The target is thioredoxin from Oscillospiraceae: MIVNLDKNSFKTAIQSEKPILVDFWASWCAPCMMQGEILHQLDEKYPDLQIGKVNVDENRELAMQFRVDSIPTMILFKNNKPLELLIGLRPTDALLELFKKHGASV

The starting binder is a nanobody (VHH), numbered sequentially along its chain: EVQLVESGGGLVQAGGSLRLFCAASGFTISDDVIAWLRQAPGKRREWVALIFPRGITEYADSVKDRFTISRDNAKNTVSLQMNSLKPEDTAIYFCARVDPNNKTLWGQGTQVTVSS

Structure prediction before any mutation:
């Protein structure tokens, strides 16, 4: 499932006992749009994987908090802790591997 | 100077094939993520295919199984083999070097026209 996150929903989402991948993006960022399509394909095949999207133009405080200074940046969270940091575009298999590593059923 | 130059576009009948080339100068193409994108008249630019440094590829659903992206490190090029072409594949095709710091390098584009 892919959900758009703001400051409040982000805090709730990262508390999950299942891993959630959070994608920091902006509409002016071409690589972000490519990553978004890859995430959509992943979600279609594995709808139980948790994916959150944070628009950095609408959520500058979150982007600053996590020191997101280039996009796309993805961070995998579980139990309120950042577990993996991915800077730049990543293929489907790389993302799936990190979900498996942190306990997602695929 | 760092450049990408596309070639191989043209007019082709539906069901036909075409091969596009993207030549890099000023950098080593195998070290980067290279994308093909396309833009049809009046539509937003959409990605078509990606090739990652170690050869992993990703495709848009609309072209999967018809298009193949590949890299020739000796010629410092990336190519896009397009088979079973449809009129909806008509677009300007762009090659791009994808950069996580929003320093994406774009080529000038090459026109592909598929007639029915």
């Amino acid at each position: 499932m892919i959900v758009n996150l703001d400051k409040n929903s982000f805090k709730t989402a990262i508390q999950s006992e299942k891993p959630i991948l959070v994608d920091f993006w902006a509409s002016w960022c071409a690589p972000c749009m490519m990553q978004g399509e890859i995430l959509h394909q992943l979600d279609e095949k594995y709808p139980d994987l948790q994916i959150g999207k944070v628009n950095v133009d609408e959520n500058r405080e979150l982007a600053m908090q996590f020191r997101v200074d280039s996009i796309p940046t993805m961070i995998l969270f579980k139990n309120n802790k950042p577990l993996e940091l991915l800077i730049g575009l990543r293929p489907t298999d790389a993302l799936l591997e990190l979900f498996k590593k942190h306990g997602a059923s695929v | 100077e760092v450049q990408l130059v596309e070639s191989g576009g043209g007019l082709v009948q539906a069901g036909g094939s075409l091969r596009l080339f993207c030549a890099a100068s000023g950098f080593t193409i195998s070290d980067d993520v290279i994308a093909w994108l396309r833009q049809a008249p009046g539509k937003r630019r959409e990605w078509v295919a990606l090739i990652f440094p170690r050869g992993i590829t990703e495709y848009a659903d609309s072209v999967k199984d018809r298009f193949t992206i590949s890299r020739d490190n000796a010629k410092n090029t990336v190519s896009l083999q397009m088979n079973s072409l449809k009129p909806e594949d008509t677009a300007i095709y762009f090659c791009a070097r994808v950069d996580p710091n929003n320093k994406t390098l774009w080529g000038q584009g090459t026109q592909v026209t598929v007639s029915s």

All structures and binding effects described here are computed predictions, not measurements, and may be mistaken.

With binder phenylalanine 52 to histidine, glutamate 58 to aspartate and asparagine 102 to glutamate together, engagement with the target likely fades sharply. In the starting binder, Phe52 in CDR2 rests on target Leu89, Arg90 and Pro91. Nearby Glu58 touches target Ile38 and Pro91 and hydrogen-bonds to Thr92, while Asn102 in CDR3 meets target Trp28. The variant has no reliable modelled placement, and no single substitution can be blamed. The starting sequence remains the working design.

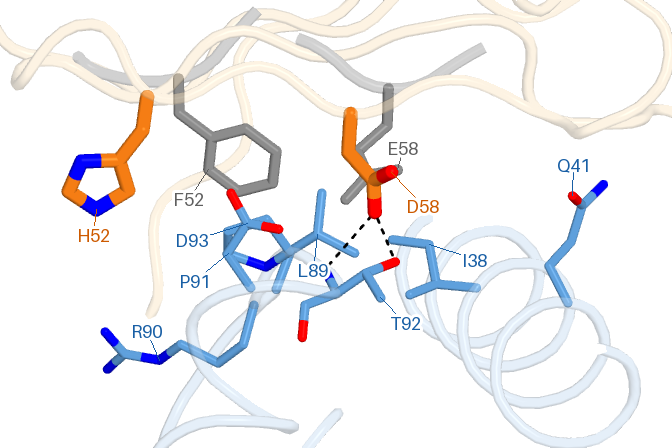
Binder phenylalanine 52 to histidine and glutamate 58 to aspartate, with old side chains gray, new ones orange and target residues, including Leu89, Pro91 and Thr92, blue. Dashes in these pictures mark polar contacts in a single prediction; a bond that most other predictions lack is treated as absent in the text.

Under binder aspartate 32 to tyrosine, predicted binding is essentially preserved. Neither side chain at this CDR1 position keeps in touch with the target, so the ring appears to have nothing to settle against. Elsewhere, binder Trp106 loses contact with target Ala30. The substitution is not kept.

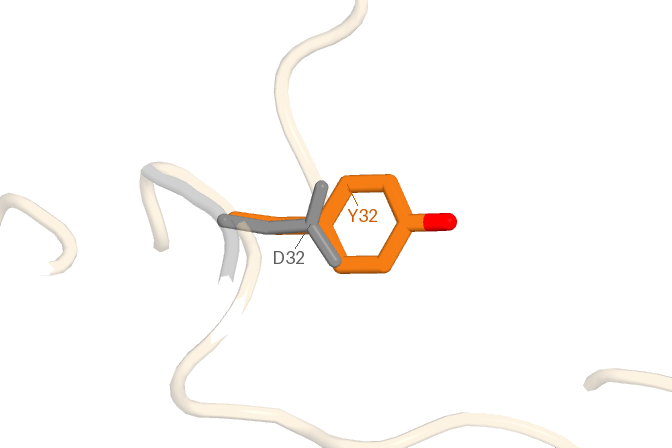
Binder aspartate 32 to tyrosine, with no target residue close enough to draw.

The affinity prediction for binder asparagine 102 to glutamate alone shows no real departure from the working design. Contact with target Trp28 disappears, as does the backbone hydrogen bond between binder Pro100 and target Ile71, which suggests that neither is essential. Asn102 stays in the binder.

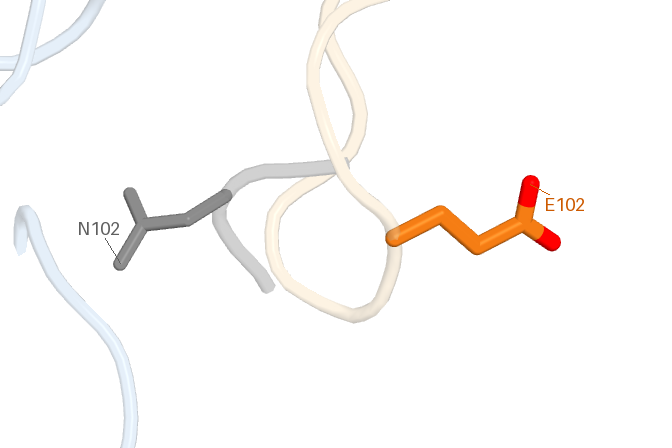
Binder asparagine 102 to glutamate, superposed, with no target residue in drawing range.

The binder variant phenylalanine 52 to tyrosine is predicted to bind far less strongly than the working design. Only a hydroxyl is added to the ring that lay against target Leu89, Arg90 and Pro91, yet the complex can no longer be modelled with confidence. This patch may have little room for an extra polar group.

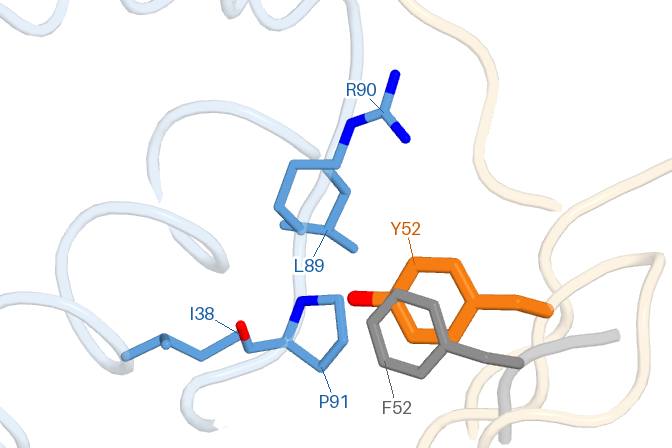
Binder phenylalanine 52 to tyrosine, beside target Ile38, Leu89, Arg90 and Pro91.

With binder leucine 50 to valine, engagement likely falls away steeply. This CDR2 leucine leans on target Leu89, whereas the variant finds no convincing position on the target. Valine is also hydrophobic, but it is shorter and branches closer to the backbone, so it may leave a gap.

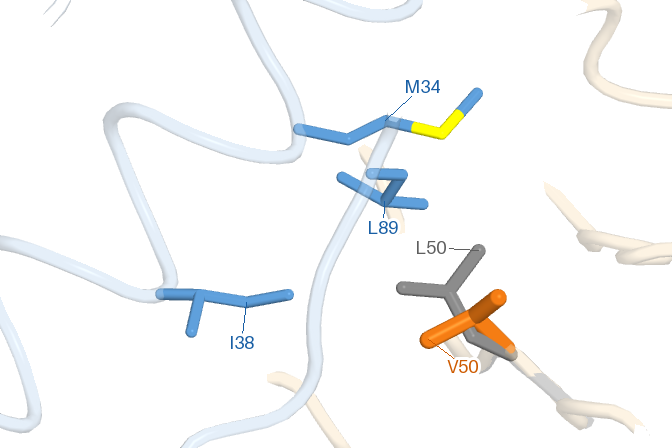
Binder leucine 50 to valine, with target Met34, Ile38 and Leu89.

Under binder valine 33 to isoleucine, predicted binding is improved. Valine at this CDR1 position only grazes target Leu89, while isoleucine, larger by one carbon, sits against it. Better burial of that leucine plausibly explains the gain, which comes despite loss of the backbone hydrogen bond between binder Pro100 and target Ile71. This variant becomes the working design.

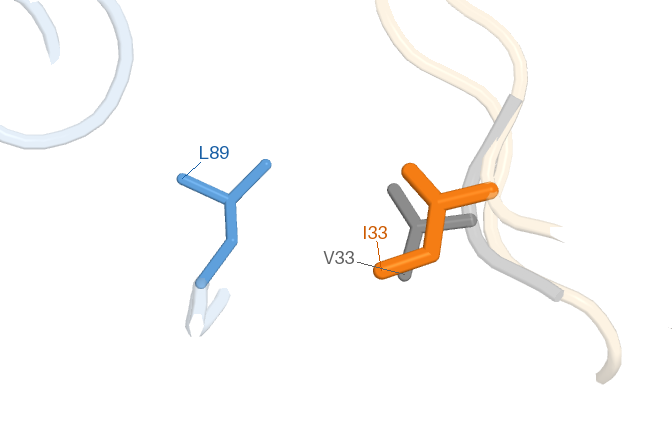
Binder valine 33 to isoleucine, next to target Leu89.

For binder tyrosine 59 to glutamine, computed affinity shows a large decline from the working design. The CDR2 tyrosine hydrogen-bonds through its backbone to target Gln41, which the glutamine scarcely reaches. Since glutamine has the same backbone atoms, the ring may matter indirectly, by holding this stretch of the binder in place.

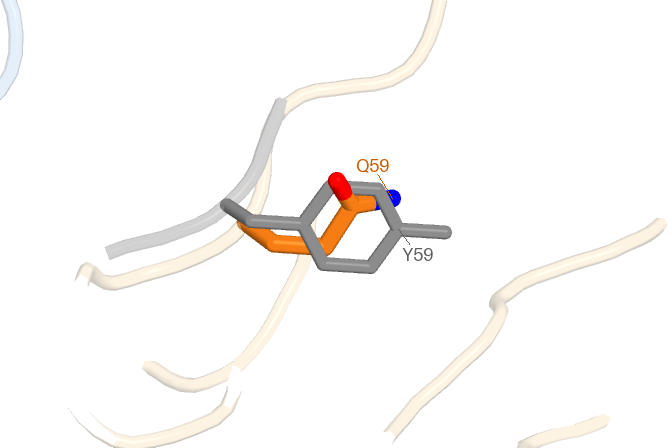
Binder tyrosine 59 to glutamine, with no target residue near enough to show.

The binder variant phenylalanine 52 to leucine is expected to bind much more weakly than the working design. No dependable arrangement replaces the ring's fit over target Leu89, Arg90 and Pro91. Leucine is nonpolar but lacks a broad, flat face, so hydrophobicity alone seems insufficient.

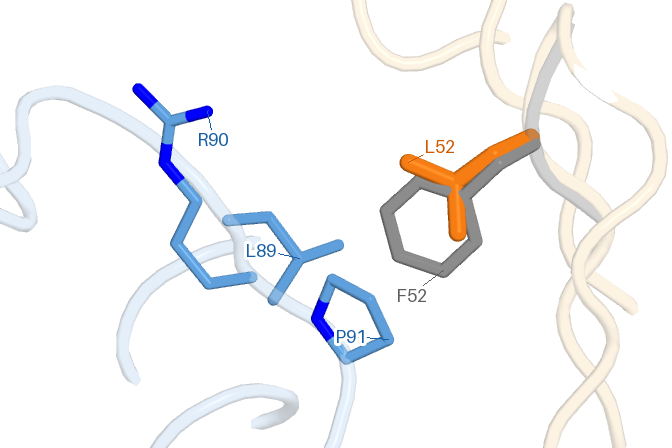
Binder phenylalanine 52 to leucine, superposed beside target Leu89, Arg90 and Pro91.

With binder glutamate 58 to proline, engagement likely weakens greatly. In the working design, the glutamate lies against target Pro91 and Thr92 and hydrogen-bonds to both the backbone and side chain of Thr92. The variant's placement is uncertain. Proline has no carboxylate to supply those bonds and may also distort the CDR2 backbone.

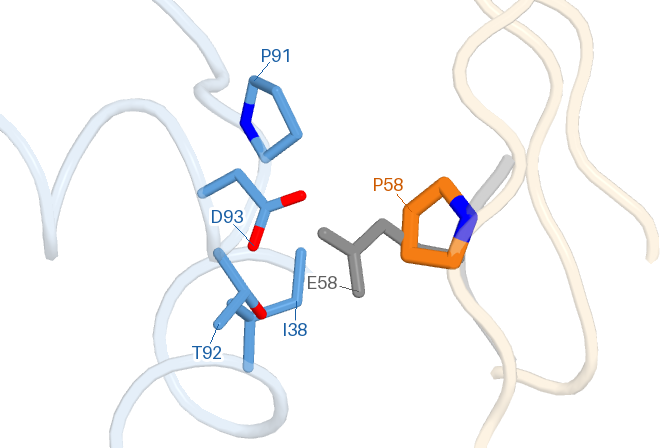
Binder glutamate 58 to proline, superposed beside target Ile38, Pro91, Thr92 and Asp93.

Under binder asparagine 101 to phenylalanine, modelled binding is impaired. The CDR3 asparagine just brushes target Ser70, whereas the phenylalanine settles on target Ile87. That new hydrophobic contact looks favorable, so the contacts do not explain the decline.

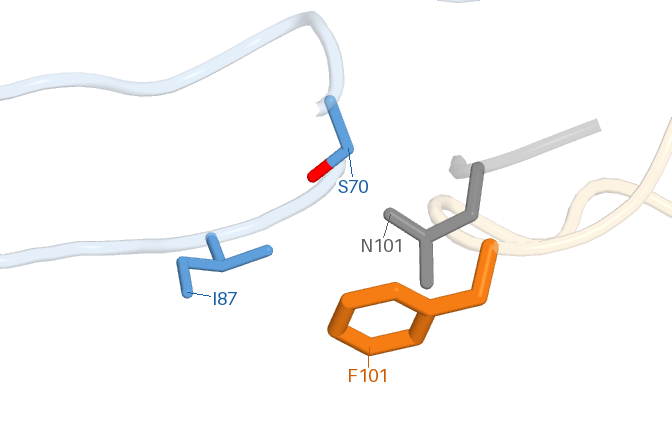
Binder asparagine 101 to phenylalanine, with target Ser70 and Ile87.

For binder phenylalanine 52 to isoleucine, predicted affinity drops far below that of the working design. As with leucine, the variant cannot be placed reliably. A branched aliphatic side chain probably cannot cover target Leu89, Arg90 and Pro91 as the ring does.

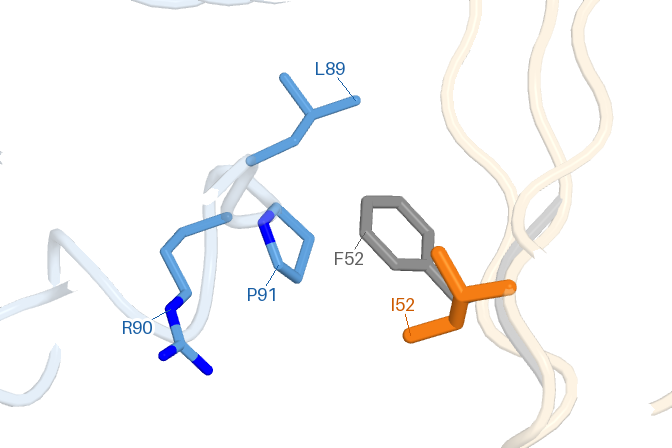
Binder phenylalanine 52 to isoleucine, superposed beside target Leu89, Arg90 and Pro91.

The variant combining binder valine 98 to isoleucine, aspartate 99 to glycine and proline 100 to lysine is predicted to bind less strongly than the working design. In CDR3, Ile98 meets target Pro31 and Met34 just as valine does. Binder Gly99 loses the aspartate's light touch on target Pro31, and binder Lys100 loses the proline's glancing contacts with target Ile71, Pro72 and Gly88. Adding glycine and removing proline could loosen the loop, but the individual effects cannot be separated.

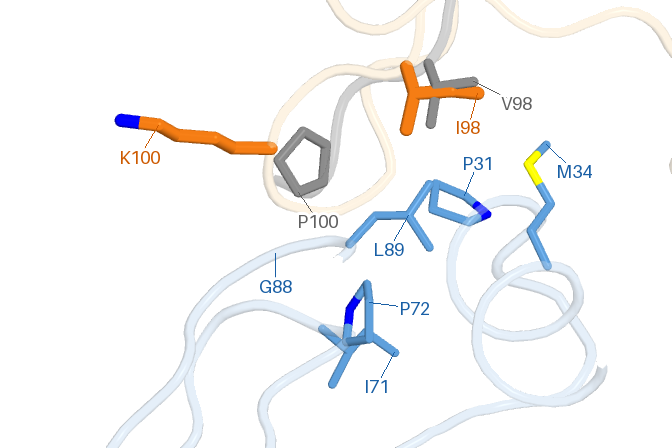
Binder valine 98 to isoleucine and proline 100 to lysine, with target residues including Pro31, Met34, Ile71 and Gly88.

With binder isoleucine 33 to valine, phenylalanine 52 to methionine and aspartate 99 to isoleucine, engagement likely fades markedly. The variant gives up the isoleucine against target Leu89, the ring over target Leu89 through Pro91 and the aspartate that skims target Pro31, and it yields no trustworthy complex. Earlier variants cast suspicion on the first two substitutions, though none is isolated here.

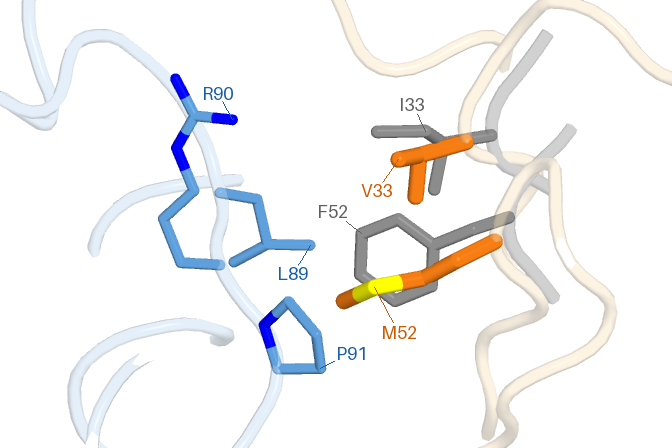
Binder isoleucine 33 to valine and phenylalanine 52 to methionine, with target Leu89, Arg90 and Pro91.

Under binder proline 100 to glutamate, computed binding is improved. The proline's faint contacts with target Ile71, Pro72 and Gly88 go, and the glutamate makes no lasting contact of its own. Binder Asn102, however, gains a hydrogen bond to target Ser70, while binder Val98 comes away from target Met34. The benefit may be indirect, with the substitution letting CDR3 settle differently. Glu100 joins Ile33 in the working design.

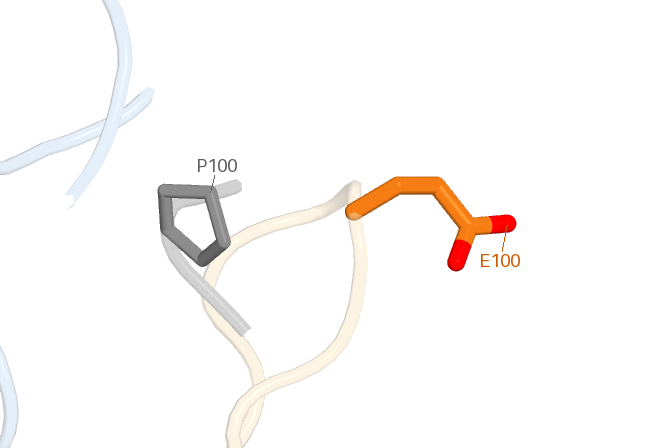
Binder proline 100 to glutamate, superposed, with no target residue close enough to draw.

For binder asparagine 101 to arginine, lysine 103 to arginine and threonine 104 to valine together, predicted affinity shows an improvement over the working design. In CDR3, Arg101 only grazes target Ser70 and Arg103 has no stable contact, like the residues they replace. Binder Val104 rests on target Pro31, where threonine merely skimmed Ala30 and Pro31, and framework Asp61 gains a hydrogen bond to target Gln41. Exchanging a hydroxyl for a methyl should suit the nonpolar proline ring, but the gain can only be assigned to the set. All three substitutions are carried forward.

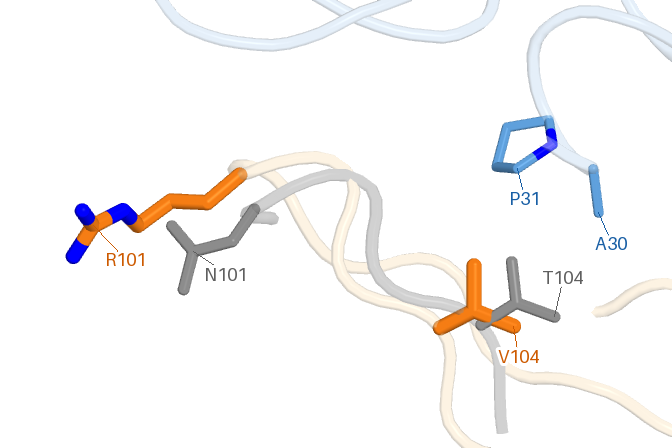
Binder threonine 104 to valine and asparagine 101 to arginine, with target Ala30 and Pro31.

The binder variant isoleucine 56 to valine is expected to bind about as strongly as the working design. Either CDR2 side chain reaches target Pro91, so the extra carbon seems to add little here. The binder keeps Ile56.

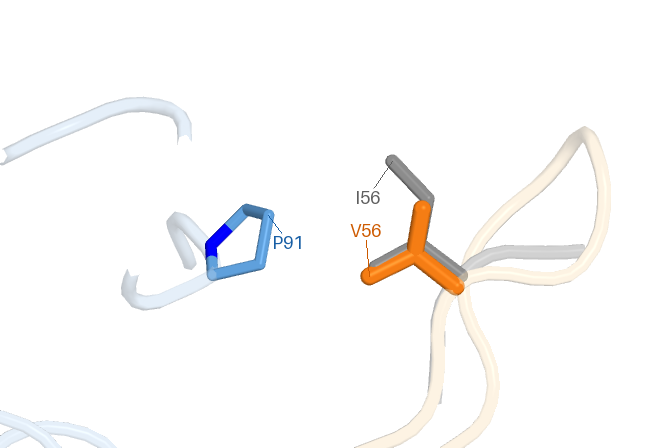
Binder isoleucine 56 to valine, next to target Pro91.

The best design overall carries Ile33, Glu100, Arg101, Arg103 and Val104, has a confidently modelled interface and is predicted to bind far better than the start: EVQLVESGGGLVQAGGSLRLFCAASGFTISDDIIAWLRQAPGKRREWVALIFPRGITEYADSVKDRFTISRDNAKNTVSLQMNSLKPEDTAIYFCARVDERNRVLWGQGTQVTVSS

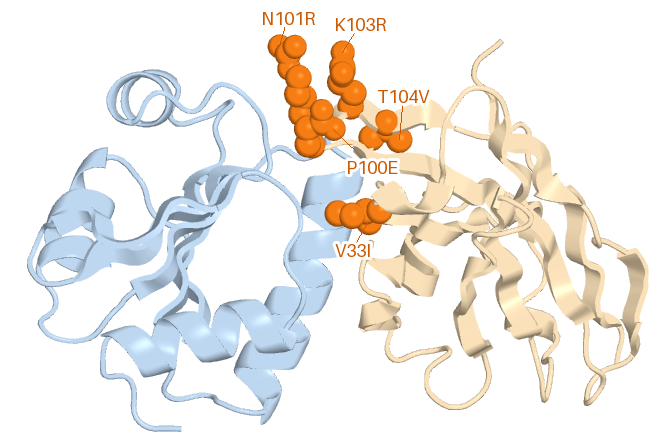
The whole final complex, with the target pale blue, the binder pale orange and side chains that differ from the start as orange spheres.

The predictions favor a close nonpolar fit around the target loop from Leu89 to Pro91. On the binder, that means isoleucine at 33, leucine at 50 (against target Met34 in the final complex) and phenylalanine at 52, while position 56 accepts isoleucine or valine. Binder Ala35, Leu37 and Trp47 also cover target Met34, and binder Val98, Val104 and Trp106 cover the target's Ala30 and Pro31 patch, though none of these binder positions is tested alone.

Around that core, the predictions favor polar partners: binder Glu58 for target Thr92, and binder Asp61 and the Tyr59 backbone for target Gln41. They also prefer glutamate to proline at binder position 100, in a CDR3 whose Asn102 hydrogen-bonds to target Ser70 and the backbone of Ile71 and Pro72. The binder changes they argue against are replacing Phe52, even with tyrosine, shortening Leu50 to valine, and placing proline at 58, glutamine at 59 or phenylalanine at 101.